Engineer: The target is a CRM domain-containing protein from Verrucomicrobiota: MSAPLTTRQICDLRGRAQRLEAVLKLGKLGITDGFLKSVNEALDQHELIKIKFADLKDQKRELAPQLATLTTSTLVTLIGNVAVLYRQQADPEKRKVDLD

The starting nanobody, numbered sequentially, is: EVQLVESGGGLVQAGGSLRLFCAASGFTVSDSLMAWLRQAPGKRREWVALINSGGNTVYADSVKDRFTISRDNAKNTVSLQMNSLKPEDTAIYFCARGSLLAPDLWGQGTQVTVSS

Here is the predicted structure of the unmutated complex.
Amino acid sequence: MSAPLTTRQICDLRGRAQRLEAVLKLGKLGITDGFLKSVNEALDQHELIKIKFADLKDQKRELAPQLATLTTSTLVTLIGNVAVLYRQQADPEKRKVDLD
Amino acid sequence: EVQLVESGGGLVQAGGSLRLFCAASGFTVSDSLMAWLRQAPGKRREWVALINSGGNTVYADSVKDRFTISRDNAKNTVSLQMNSLKPEDTAIYFCARGSLLAPDLWGQGTQVTVSS
């Protein structure tokens, strides 16, 4: 139900993400049920997260959009071997990222 | 016993349609990341479509808009509707559970042959 992010919002998120550390690393097993659970938990906690491709770098352009789709999140950017995902926390009291 | 059994394969003319079925036993498909993969003669196994526990689906570019993965939770099955079939779709099709690239469970496979 969430409205798509505007270009301005995407740029804002990209800027905020520059200062973040990667919270998860995608390994050689790729996208698994366990990994998806970890990503969903991190999105619930932080809303804006970095995921580093520790393996499968040659498939990053395919895997990063799949990861966003499978977690119902937005792929903010893919720079180098790092994907930035955003998903607004459903509980307004737990939200940490303020987008106008 | 945990297993996957594919069915519905066969010979079909180019442009035709075919629906594959995957019956799961020993686990619940709606709790798992489920996929269809295929392997053509002399080629590496490649993923085709997947569906996660939340019902989100992704497709390989080569089958996007022609194939639809779905599941029937009451029957504990996953299916693949294949439309506008091409000779290039000829392969053994496998139902799989788990990872996109390293599934932890496969079926025996079902042959799909598309004649020109």
């Amino acid at each position: 139900m969430s409205a798509p992010l505007t270009t301005r919002q995407i740029c804002d998120l990209r800027g905020r993400a520059q200062r973040l550390e990667a919270v998860l690393k995608l390994g050689k097993l790729g996208i698994t049920d366990g990994f998806l659970k970890s990503v969903n938990e991190a999105l619930d906690q932080h809303e804006l997260i970095k995921i580093k491709f520790a393996d499968l770098k040659d498939q990053k352009r395919e895997l990063a959009p799949q990861l966003a789709t499978l977690t119902t999140s937005t792929l903010v950017t893919l720079i180098g071997n790092v994907a930035v995902l955003y998903r607004q926390q459903a509980d307004p009291e737990k939200r940490k990222v303020d987008l106008d | 016993e945990v297993q996957l059994v594919e069915s519905g394969g066969g010979l079909v003319q180019a442009g035709g349609s075919l629906r594959l079925f995957c019956a799961a036993s020993g686990f619940t498909v709606s709790d798992s990341l489920m996929a269809w993969l295929r392997q053509a003669p002399g080629k590496r196994r490649e993923w085709v479509a997947l569906i996660n526990s939340g019902g989100n689906t992704v497709y390989a570019d080569s089958v996007k808009d022609r194939f639809t993965i779905s599941r029937d939770n009451a029957k504990n099955t996953v299916s693949l509707q294949m439309n506008s079939l091409k000779p290039e779709d000829t392969a053994i099709y496998f139902c799989a559970r788990g990872s996109l690239l390293a599934p932890d469970l496969w079926g025996q496979g079902t042959q799909v042959t598309v004649s020109s």

Analyst: All structures and binding outcomes here are computed, not measured.

Engineer: What does N52F+L101F do to the nanobody?

Analyst: It scores far below the parent, the best design so far. In the parent, CDR2's N52 lies against target L70 and hydrogen-bonds to its backbone, while CDR3's L101 rests on target L56. The new design has no reliable placement. Phenylalanine's side chain cannot make that bond, but either edit could be responsible.

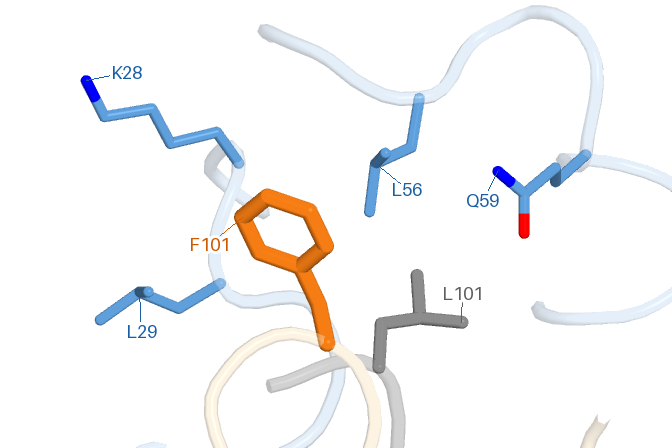
L101F overlaid on the parent's pose near target L29 and L56, with the old side chain gray, the new one orange and target residues blue. These views use one predicted model apiece and draw its polar contacts as dashes; some don't hold up in repeat predictions, and the text doesn't count them.

Engineer: How does S32N+L33P fare in CDR1?

Analyst: Predicted binding is much weaker. Binder S32 only grazes target D33, whereas binder L33 hydrogen-bonds to it through its backbone. Proline has no backbone NH to donate, which may explain why the complex becomes uncertain, though S32N could contribute.

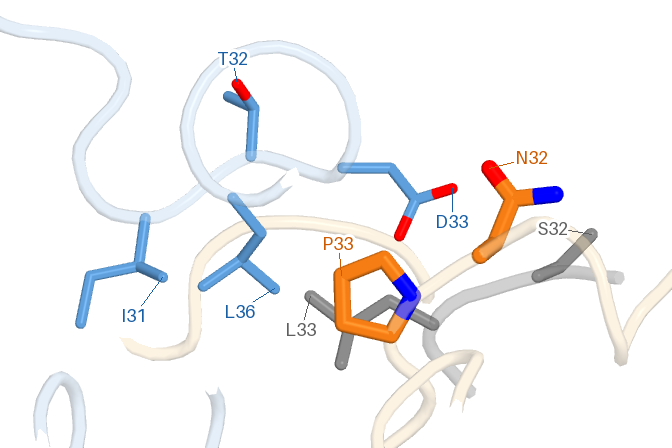
S32N+L33P beside target I31, T32, D33 and L36.

Engineer: What about L100S in CDR3?

Analyst: It comes out behind in the prediction. Binder L100 just brushes target I31 and Q66, yet with serine there is no dependable pose. Such faint contacts don't explain the result; a small polar residue may leave the loop less settled.

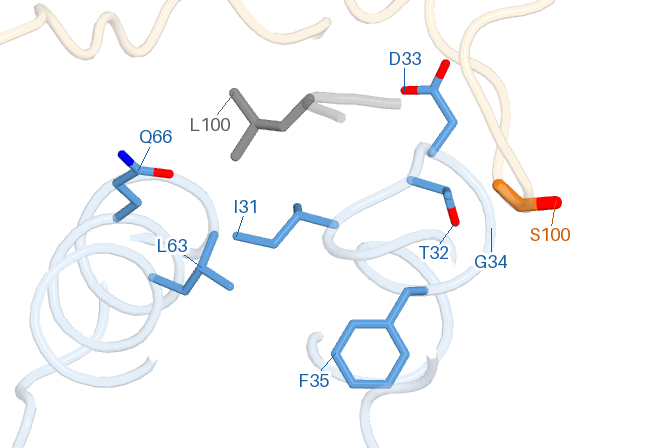
L100S overlaid on the parent's pose, near target I31, L63 and Q66.

Engineer: And next door, S99Y?

Analyst: The calculation disfavors it. Binder S99 hydrogen-bonds to the backbone of target L29, in a loop. Tyrosine also has a hydroxyl, but at the far end of a ring, probably misplaced for that bond. Its binding position is unresolved.

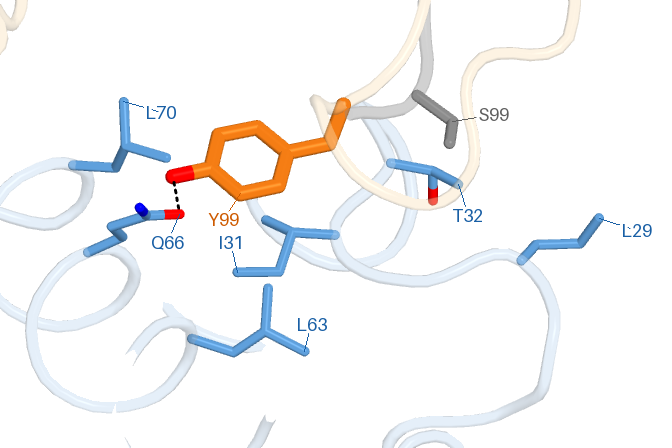
S99Y with target L29, I31, T32 and L63.

Engineer: What happens with S99R?

Analyst: This is predicted to be harmful, again without a trustworthy pose. Arginine is flexible and donates hydrogen bonds, but this spot may need a short side chain close to the target's L29 backbone.

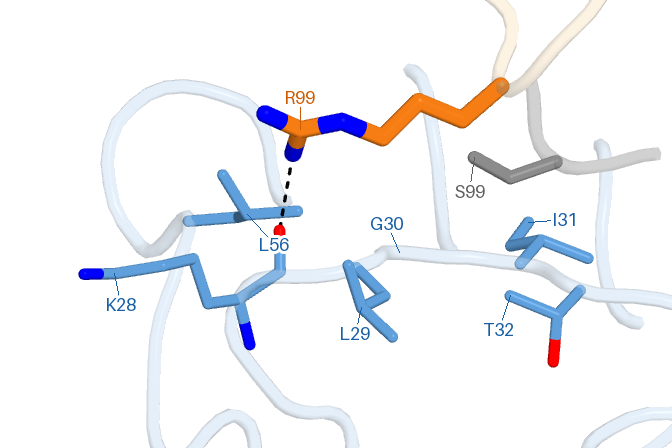
S99R near target K28, L29, G30 and T32.

Engineer: How does T57N+L100P compare?

Analyst: It comes out ahead in the prediction and becomes the parent. In CDR2, N57 skims target T69 just as threonine did. Binder P100 has no consistent contact, while binder N56 gains one with target T69. Proline might help by stiffening CDR3, but neither edit can be credited separately.

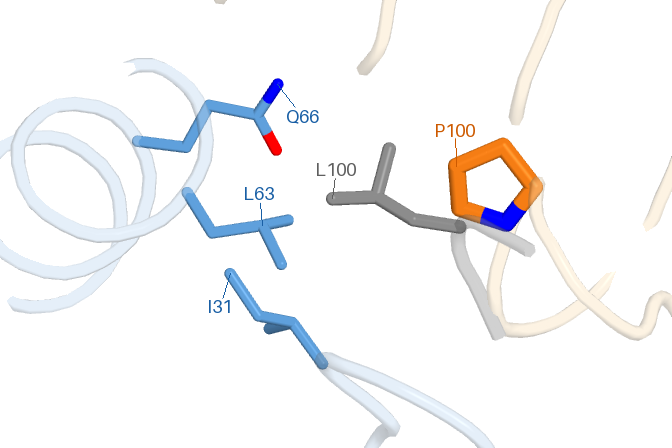
L100P with target I31, L63 and Q66.

Engineer: With those carried forward, what does L33Y+V58D do?

Analyst: It scores far below the parent. Binder L33 supplies the backbone bond to target D33, and CDR2's V58 sits against target Q66, T69 and L70 on a helix. The variant cannot be placed with confidence. Burying aspartate's charge there could be costly, as could fitting tyrosine's bulk.

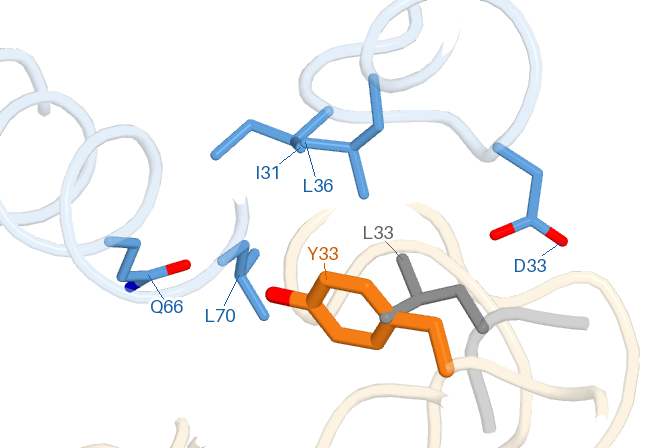
L33Y among target I31, D33, L36 and L70.

Engineer: What about N52F on its own?

Analyst: Predicted binding is much weaker, and the pose is uncertain. So this edit alone is enough for a large drop. Although target L70 is hydrophobic, what it seems to need from binder position 52 is a compact polar partner for its backbone.

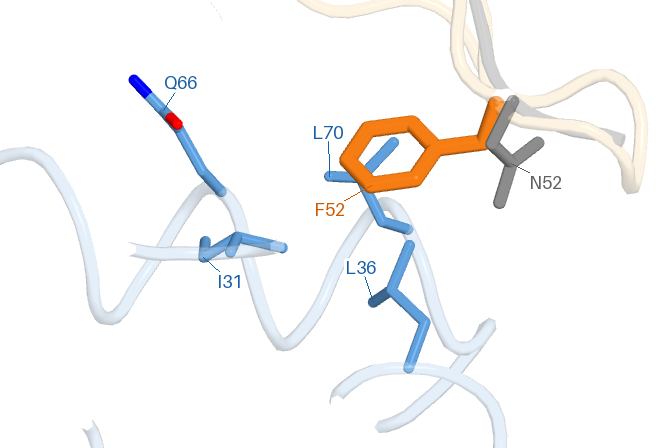
N52F overlaid on the parent's pose, near target L36, Q66 and L70.

Engineer: Where does S32R land?

Analyst: The calculation favors it, so it joins the parent. Where serine hardly reached target D33, binder R32 lies against it and forms a salt bridge. Arginine's length and positive charge suit that acidic side chain, which likely explains the gain.

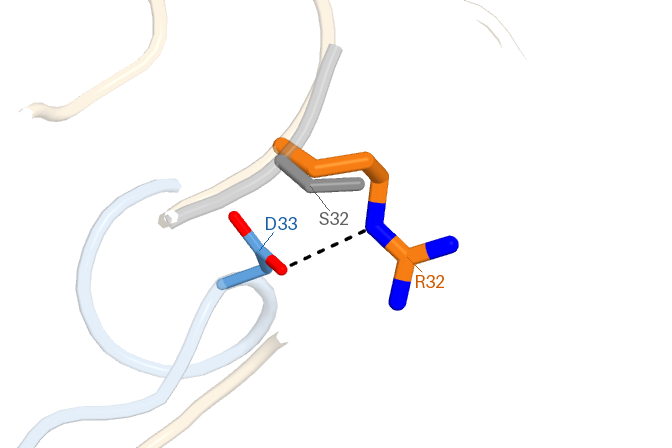
S32R beside target D33.

Engineer: What comes of L33F+S99E?

Analyst: It falls far behind in the prediction, with no credible placement. In the parent, binder L33 bonds to target D33 and touches target L36, while binder S99 bonds to target L29 and rests against target T32. Glutamate is a poor partner for a backbone carbonyl and phenylalanine adds bulk, but their effects aren't separated here.

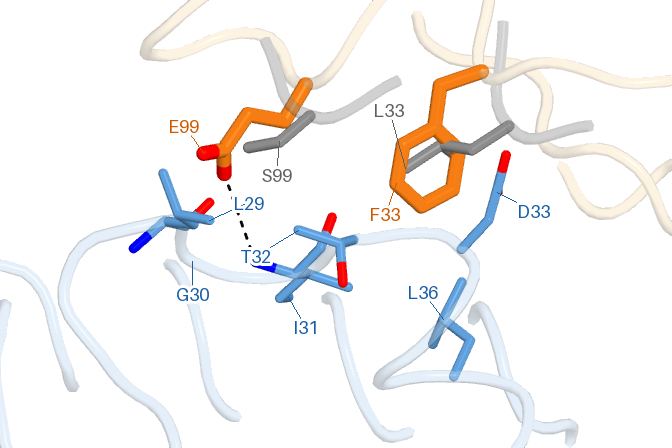
L33F+S99E with target L29, T32, D33 and L36.

Engineer: How about N56L in CDR2?

Analyst: It is predicted to be very harmful. Binder N56 touches target L70 and hydrogen-bonds to target T72. Leucine keeps the L70 contact but loses the bond, suggesting that polarity matters more here than extra hydrophobic surface.

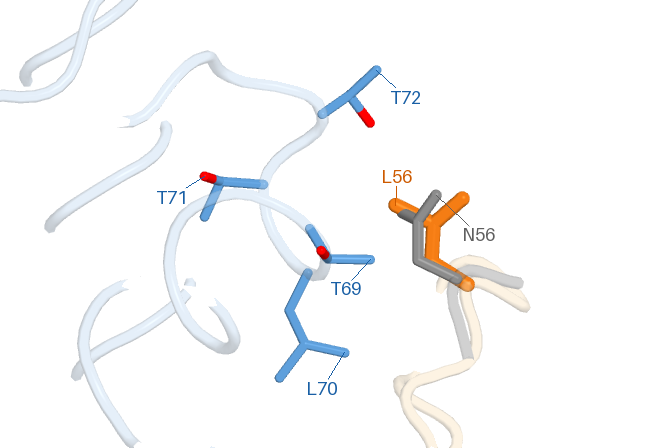
N56L near target T69, L70 and T72.

Engineer: What does N52M give?

Analyst: The calculation strongly disfavors it and finds no reliable pose. Methionine is more pliable than phenylalanine, but it too cannot replace asparagine's hydrogen bond to the target's L70 backbone. Flexibility apparently doesn't compensate.

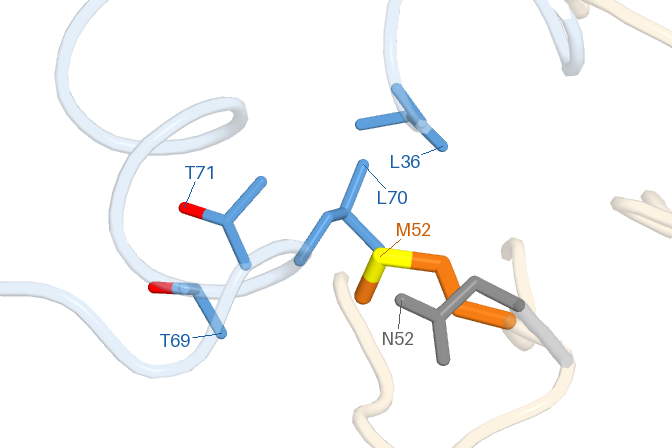
N52M overlaid on the parent's pose, near target L36, T69 and L70.

Engineer: And N52E+L101P?

Analyst: That design scores far below the parent, with its placement in doubt. Glutamate is polar but normally lacks asparagine's ability to donate a hydrogen bond, here to target L70. Proline could disturb the contact between binder position 101 and target L56. Either could account for the drop.

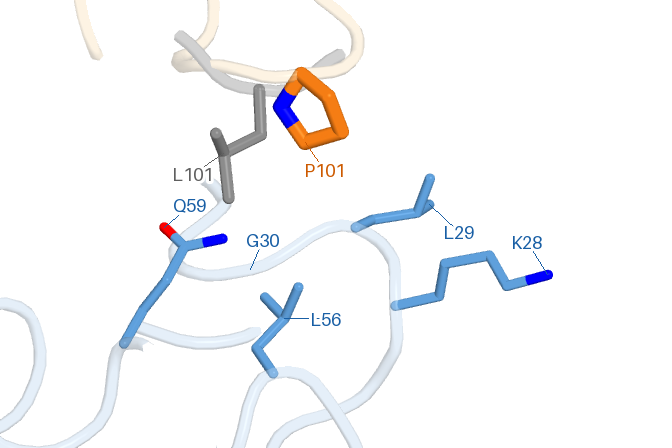
L101P overlaid on the parent's pose, near target L29, L56 and Q59.

Engineer: What does P100Y do?

Analyst: Predicted binding is much stronger, and this becomes the parent. Proline had no lasting contact, whereas binder Y100 lies along target Q66 and hydrogen-bonds to it. The ring offers a broad surface and a polar tip, which plausibly suit glutamine better than leucine, serine or proline do.

Other contacts shift too. Binder L33 now reaches target L70 and binder A102 meets target L29, while binder N56 leaves target L70 and binder V58 leaves target Q66.

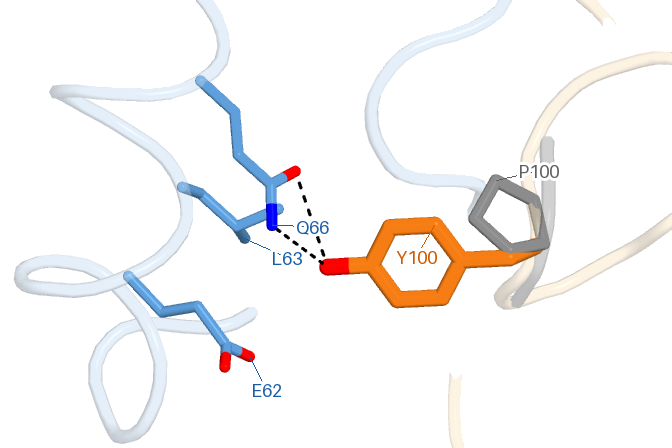
P100Y with target E62, L63 and Q66.

Engineer: How does L33F fare alone on this parent?

Analyst: It comes out behind in the prediction. Binder F33 keeps leucine's contacts with target I31, L36 and L70 and the backbone bond to target D33, and adds target T32. Binder G98 also gains a backbone bond to target D33. However, binder S99 loses its bond to target L29, so the larger ring may shift the fit at a cost the additions don't repay.

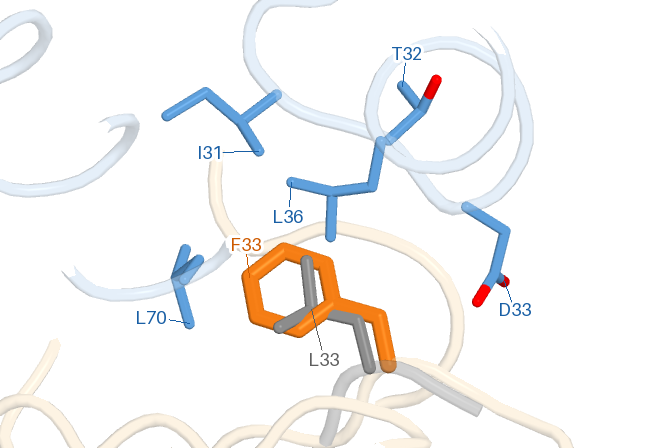
L33F among target I31, T32, D33, L36 and L70.

Engineer: What about S99N?

Analyst: It scores far below the parent. Binder N99 still bonds to the target's L29 backbone, but leans on L29 instead of T32. Binder A102 loses target L29, and binder N56 regains target L70. These changes don't fully explain so large a drop. Together with tyrosine and arginine, the result suggests that serine's small size matters.

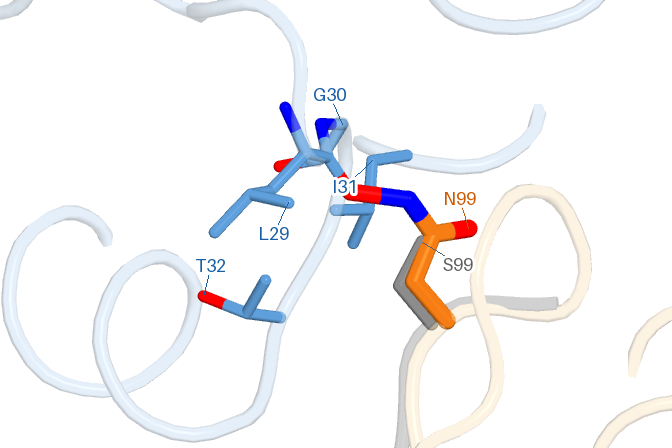
S99N with target L29, G30, I31 and T32.

Engineer: Which design is best overall?

Analyst: The one carrying S32R+T57N+L100Y, with tyrosine reached by way of proline. It scores far above the start, and its modelled interface is confident.

Its sequence is: EVQLVESGGGLVQAGGSLRLFCAASGFTVSDRLMAWLRQAPGKRREWVALINSGGNNVYADSVKDRFTISRDNAKNTVSLQMNSLKPEDTAIYFCARGSYLAPDLWGQGTQVTVSS

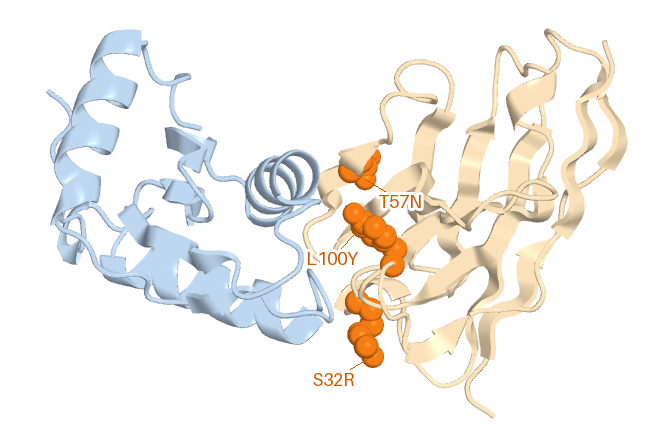
The final complex, with the target pale blue, the binder pale orange and side chains that differ from the start as orange spheres.

Engineer: What does this target want from a binder?

Analyst: The predictions favor well-placed polar groups around a closely fitted hydrophobic patch. In CDR1, that means positively charged R32 for target D33, and L33 against target I31, L36 and L70, with its backbone free to bond to D33.

In CDR2, they favor asparagines at 52 and 56, bonding to the target's L70 backbone and T72 respectively. Binder V58 covers target T69 and L70, and framework W47 meets target E62 and Q66, though neither is varied alone.

In CDR3, they favor a small serine at 99 for the target's L29 backbone and tyrosine at 100 for target Q66. Binder L101 and A102 supply nonpolar contacts with target L56 and L29.

The calculation disfavors hydrophobic replacements at binder positions 52 and 56, larger side chains at 99, phenylalanine at 33 and serine at 100, even where, as with L33F, an edit adds contacts.